Mutating a minibinder against a DUF4265 domain

The starting design is a 66-residue helical minibinder, set against a DUF4265 domain-containing protein from Acidobacteriaceae. All the complexes described here are computer models, and the binding outcomes are predicted from them rather than measured.

Target: MSESEEEFVKVVIDLPDAEDGVGGEGVWSVKVGEDRYEIRNSPWHTLEINFMDVVRAIASAENKNPVVQEVVRRGGHRAIQIVFCDEGMEKKDVVFARVEELGASCENADGKLYAIDLPPLVDFDSVADYLEECQGMGWLEQRYAAQPQAMGTEDLVN

Starting binder: MKIKLTEEQFKEFERELLRAAKKEFGDRYLILYNPANMDKLTEEQRKEVKEFQKFQEKFLKENYGQ

Here is the predicted structure of the unmutated complex.
């Protein structure tokens, strides 16, 4: 599976609360059906869409990226977004080793911002509790507190 | 833009692109990598995004042959 090539394309997720006024987040995806895209990034800003979710997305023109309209199927992943403080930069290896030991993984956005992906069978509370301990030590701040997600529109019906 | 890579290559591509982009664009690279819909951007922002897209295309061609 990971040895075969896939065609990655970007879709846009609207972010009405974006602080810098940009209003959206582009993420990479793989087309899995008519107007259906499986999300292949752990988003850095979006709270409602996770890695491996399938979304319905529509482009207003053929030369524009599709814009997400809804989540149609959940992949079962969750996420925690963190930002390291200056005091925590030296602790990144320790934090990531522990996060990986707990079954999660991280994608680096720069030197300080990370999206932590939690696969379906990972104990969310174990990862969140550890990161809260790190926050209490002044190493990082959690930029998002994950919330229970609504089911995708096709998870019960089609 | 469409990129044809294995999943392992895609993860490496994204990691290396972001590292190179931070060097080229400074702290603005995150916004440029994940822009909003182009219709919602100012003309100045669209220009920056297009410059980043050219950088990304060059990076992909030079390092992955695409």
């Amino acid at each position: 599976m990971s040895e075969s090539e896939e065609e990655f394309v970007k879709v846009v997720i609207d972010l009405p609360d974006a602080e810098d006024g940009v209003g959206g987040e582009g993420v990479w995806s793989v087309k899995v059906g008519e107007d259906r895209y499986e999300i292949r990034n752990s988003p850095w800003h979006t709270l409602e869409i996770n890695f491996m979710d399938v979304v319905r997305a529509i482009a207003s023109a053929e030369n524009k990226n599709p814009v997400v309209q809804e989540v149609v199927r959940r992949g079962g992943h969750r996420a925690i977004q963190i930002v390291f403080c200056d005091e925590g930069m030296e602790k990144k290896d320790v934090v990531f080793a522990r996060v990986e030991e707990l079954g999660a993984s991280c994608e680096n956005a720069d030197g300080k911002l990370y999206a932590i992906d939690l696969p379906p069978l990972v104990d969310f509370d174990s990862v969140a509790d550890y990161l809260e301990e790190c926050q209490g030590m002044g190493w990082l701040e959690q930029r998002y507190a994950a919330q229970p997600q609504a089911m995708g529109t096709e998870d019960l019906v089609n | 833009m469409k990129i044809k890579l294995t999943e392992e290559q895609f993860k490496e591509f994204e990691r290396e692109l972001l590292r190179a982009a931070k060097k080229e664009f400074g702290d603005r690279y995150l916004i440029l990598y994940n822009p909003a819909n182009m219709d919602k951007l100012t003309e100045e922002q669209r220009k920056e995004v297009k410059e980043f897209q050219k950088f990304q295309e060059k990076f992909l061609k030079e390092n992955y042959g695409q």

The binder's N-terminal loop runs along the target's, with I3 and L5 making backbone hydrogen bonds to target F8 and E6. Binder F10 rests on target F8 and W28, E14 hydrogen-bonds to target N41, and Y33 to target K10 and W28. Binder L18, L30, Y33 and N34 touch target W44. Further along, binder A36 lies over target V22, G23 and G24, while D39 and K40 form salt bridges with target K64 and D14. Each mutant is made from, and compared with, the best binder so far, called the reference.

1. What does T6F do? Prediction: It is expected to hurt. Binder T6 sits against target E5, and with phenylalanine there the complex cannot be modelled with confidence. A large, nonpolar ring may be a poor match for this acidic loop.

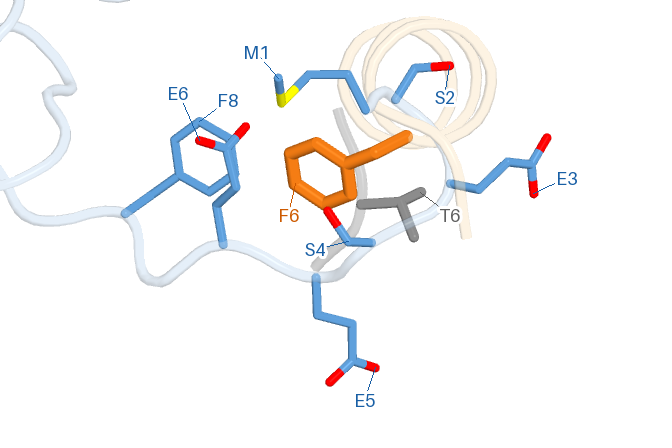
T6F is overlaid on the earlier pose near target E3, S4, E5 and E6, with the old side chain gray, the new one orange and target residues blue. Only one of the repeated predictions is pictured each time, with dashes for its possible hydrogen bonds; the description keeps to bonds found in a majority of the models.

2. What about A36G? Prediction: This mutation is expected to help, and it becomes the reference. The alanine pressed on target V22, G23 and G24; the glycine only grazes these, along with target V12 and E25, while binder L41 now settles against target V22. Removing the methyl group may give the binder's loop room or flexibility to fit this glycine-rich surface.

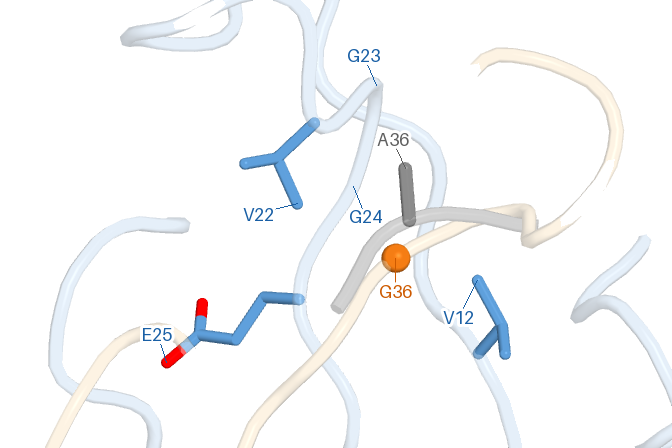
A36G is shown with target V12, V22, G23, G24 and E25.

3. How does I3E+L5A+F10A+L41R fare? Prediction: The combination is expected to hurt badly. Binder I3 and F10 covered target W28, I3 and L5 paired with the target's backbone, and L41 touched target V22. No reliable pose remains. Stripping away so much hydrophobic surface is a plausible cause, though no single mutation can be blamed.

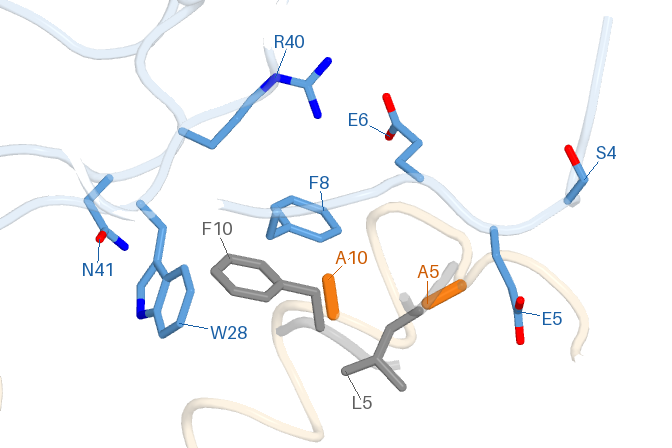
F10A and L5A are overlaid on the earlier pose near target E6, F8 and W28.

4. What follows from E7T+K40R? Prediction: The pair is expected to help, and both mutations are carried forward. Binder E7 put a negative charge beside target E6, whereas threonine hydrogen-bonds to it. Binder K40 had been only brushing target G21, and arginine finds no lasting partner here. Relief of repulsion is a tempting explanation, but the two changes are not separated.

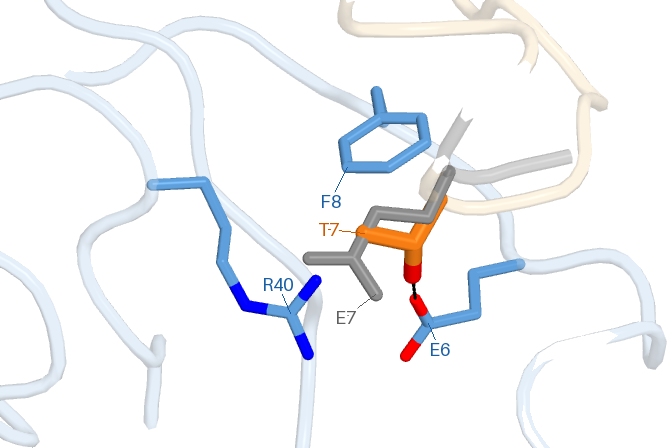
E7T is shown with target E6, F8 and R40.

5. What happens with T6Y+Y33Q? Prediction: These are expected to hurt severely, and the mutant has no trustworthy placement. Binder T6 lay against target E3 and E5. Y33 hydrogen-bonded to target K10 through its backbone, and both hydrogen-bonded to and leaned on target W28. Glutamine lacks that aromatic face, but a ring at position 6 was already unfavorable, so either mutation could be responsible.

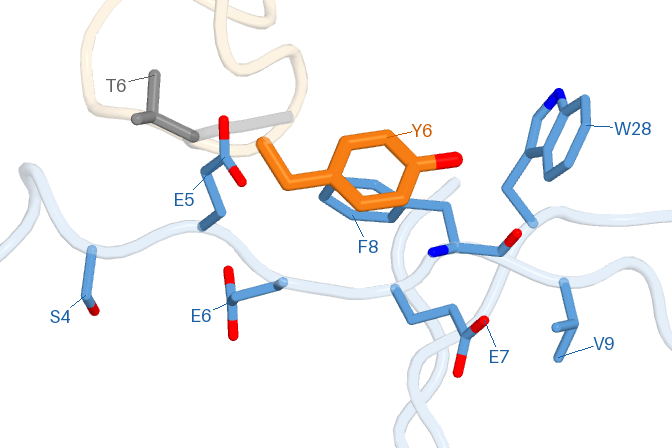
T6Y is overlaid on the earlier pose near target S4, E5, E6 and E7.

6. Does E8K matter? Prediction: It is expected to make little difference, so the reference stands. Neither glutamate nor lysine at this position in the binder's first helix keeps contact with the target, which probably explains why reversing the charge is tolerated.

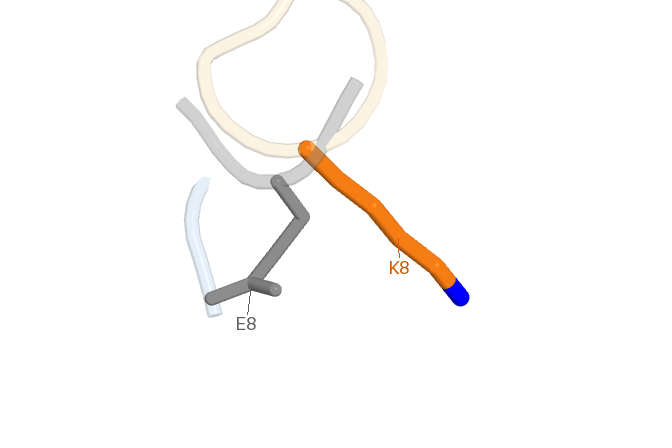
E8K is shown, with no target residue near enough to draw.

7. And E14W? Prediction: The tryptophan is expected to hurt. Binder E14 hydrogen-bonded to target N41, although it lay near the like charge of target E107. The indole touches target W28, N41 and E107 and hydrogen-bonds to E107, but the bond to N41 is gone. The added packing apparently does not make up for that loss or for the bulk.

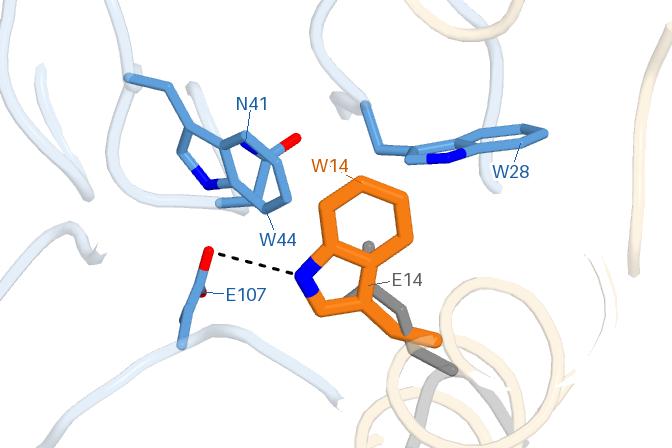
E14W is shown with target W28, N41, W44 and E107.

8. Where does F10L+G36D lead? Prediction: Together they are expected to hurt. Leucine still meets target F8 and W28, but without phenylalanine's flat ring. Aspartate presses on target G23, where glycine only skimmed the surrounding surface. Poorer aromatic packing or renewed crowding at binder position 36 could each account for the result.

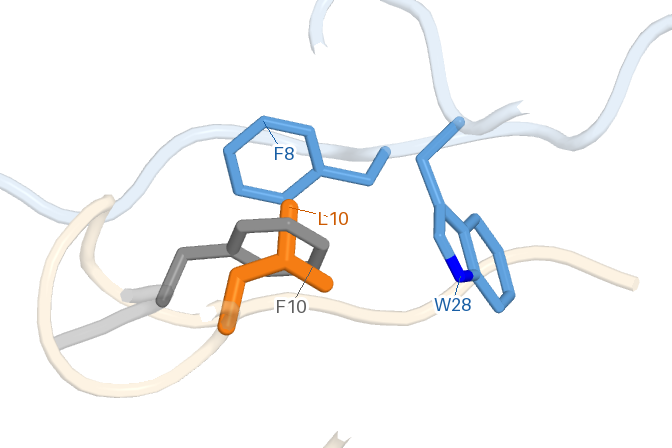
F10L is shown with target F8 and W28.

9. What is the effect of T7E+E14Q+R28N+I31L? Prediction: The set is expected to leave binding about the same, and is not kept. Binder position 7 gives up its hydrogen bond to target E6 and again brings a like charge close. Meanwhile Q14 retains the bond to target N41 and removes the charge near target E107. Binder positions 28 and 31 stay clear of the target. The electrostatic changes may cancel, or both may be minor.

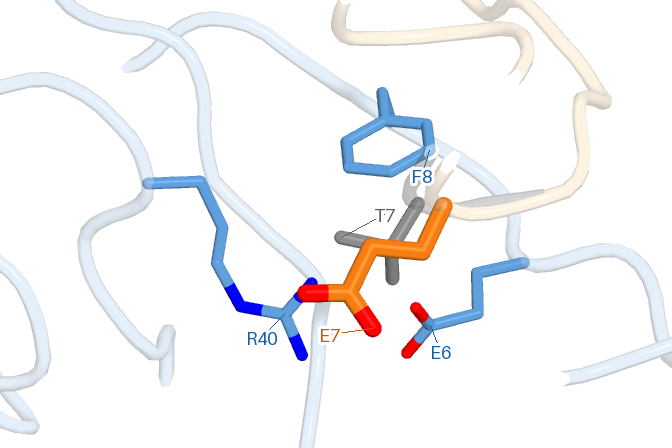
T7E is shown with target E6, F8 and R40.

10. What does Y29N bring? Prediction: It is expected to hurt a great deal. Binder Y29 hydrogen-bonded to the backbone of target G111. Asparagine instead bonds to target K10 and the backbone of G24 and touches V12, but the binder now sits in a different pose. The long tyrosine may help hold the original orientation, and new contacts need not mean a better complex.

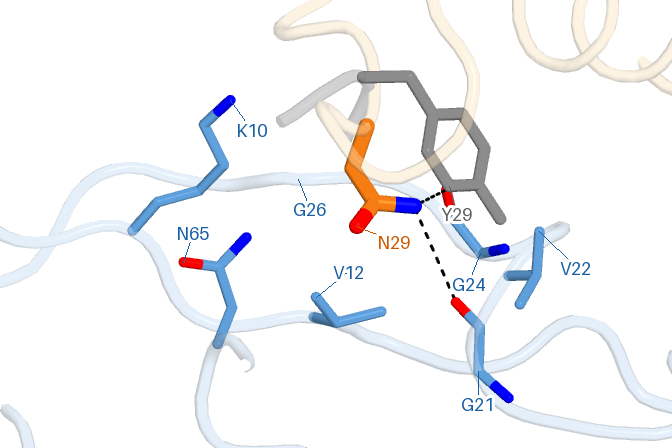
Y29N is shown near target K10, V12 and G24, with the old binder laid onto the new pose.

11. How about L5N+F10M? Prediction: This mutant is expected to hurt heavily, and its position on the target becomes uncertain. Binder L5 paired backbone to backbone with target E6, and F10 lay on target F8 and W28. A polar asparagine and a flexible methionine may together loosen this hydrophobic corner.

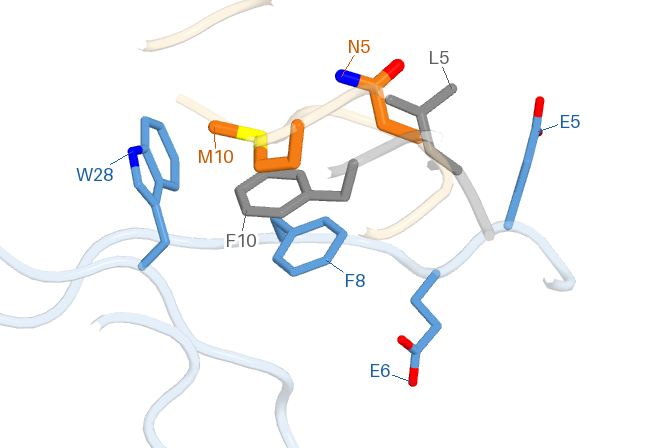
L5N and F10M are shown with target E5, E6, F8 and W28.

12. What comes of F10I+Y29F+P35A+D39E? Prediction: The group is expected to hurt. Isoleucine keeps contact with target F8 and W28. F29 touches target D110 but, lacking a hydroxyl, loses the bond to target G111. Binder position 35 makes only glancing contact before and after, and E39 fails to keep the salt bridge to target K64. New hydrogen bonds from binder M1 to target K10 and N65 apparently do not compensate.

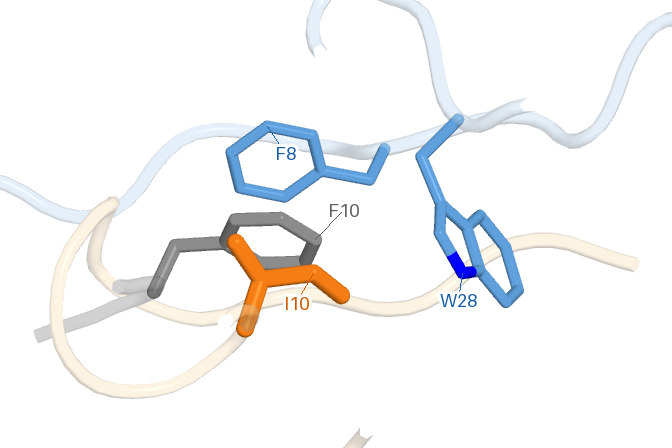
F10I is shown with target F8 and W28.

13. What about I3P+E8K+L17F+R19K? Prediction: These mutations are expected to help, and all pass into the new reference. Proline retains the backbone hydrogen bond to target F8 and the contact with W28, and adds packing on F8. Binder L5 also reaches target F8, and N34 gains a hydrogen bond to target K10, although T7 loses its bond to target E6. Positions 8, 17 and 19 have no lasting target contact. Proline may stiffen the binder's loop in a useful shape, but it is not tested alone.

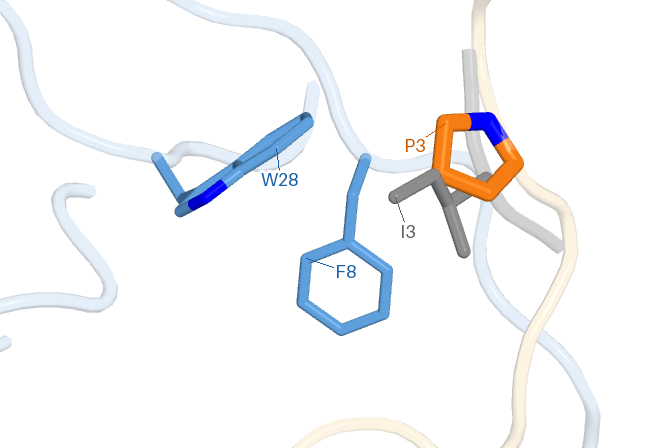
I3P is shown with target F8 and W28.

14. How does F10I+P35A+D39E+Q56R turn out? Prediction: It is expected to hurt greatly. I10 still touches target F8 and W28, but A35 loses proline's backbone bond to target G26, and E39 drops the salt bridge to target K64. Binder Q56 merely brushed target W28, whereas arginine brings a positive charge near target K10. Binder Y33 loses its bonds to target K10 and W28, and E14 leaves target N41 for those two residues, suggesting a broadly disturbed interface.

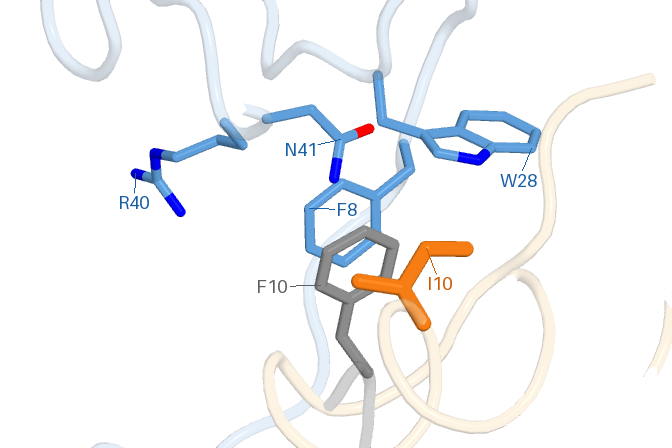
F10I is shown with target F8, W28, R40 and N41.

15. What does K2P+L18Y do? Prediction: The two are expected to hurt. Binder K2 lay along target E7 and V9, while proline reaches only V9. Y18 makes a hydrogen bond to target N108, where leucine had no stable contact, but binder N34 loses its bond to target K10. Giving up a long, positive side chain beside the acidic loop may contribute.

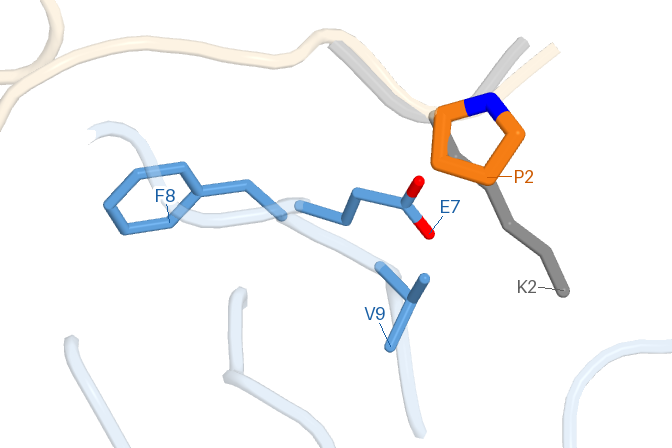
K2P is shown with target E7, F8 and V9.

16. And L5H+T6V+N34Y+L41Y? Prediction: This set is expected to hurt sharply, with no dependable model of the complex. Binder L5 engaged target E6 and F8, T6 lay along target E3 to E5, N34 bonded to target K10 and G26, and L41 grazed target V22. A tyrosine may not fit where N34 sits so close to the target's strand, but the other mutations could matter as much.

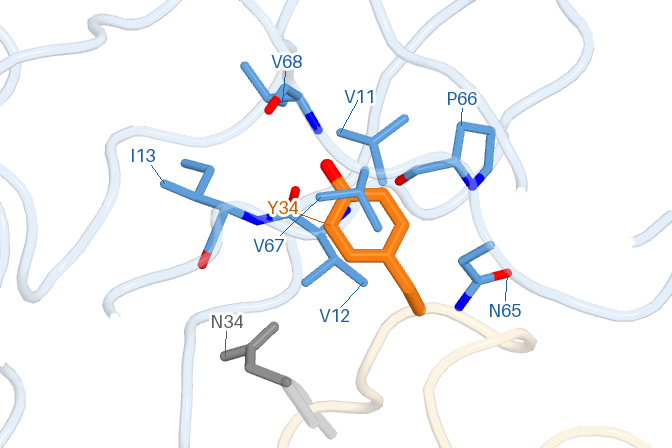
N34Y is overlaid on the earlier pose near target V11, V12, I13, N65 and P66.

The best design is mutant 13, which carries I3P+E7T+E8K+L17F+R19K+A36G+K40R. It has a confidently modelled interface and is predicted to bind far better than the start.

Final binder: MKPKLTTKQFKEFEREFLKAAKKEFGDRYLILYNPGNMDRLTEEQRKEVKEFQKFQEKFLKENYGQ

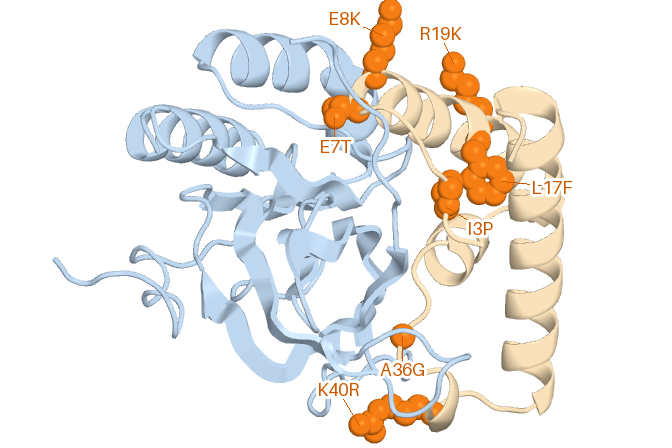
The final complex shows the target in pale blue, the binder in pale orange and the side chains that differ from the start as orange spheres.

The predictions favor a binder that pairs its backbone with target E6 and F8 and covers target F8 and W28 with nonpolar side chains, here P3, L5, F10 and Y33. Every mutant replacing F10 fares worse, though none changes it alone. The models also favor a small threonine at binder position 6, glycine at 36, and a polar group at 14, glutamate or perhaps glutamine, that reaches target N41. Binder Y29 bonds to the target backbone, at D110 in the final model, while N34 and P35 hold target G26. Salt bridges from binder K22, D39 and R40 to target D110, K64 and D14 complete the interface. The changes to avoid are large rings at binder positions 6 and 14, a short polar side chain at 29, and combinations that thin the hydrophobic cover over target F8 and W28.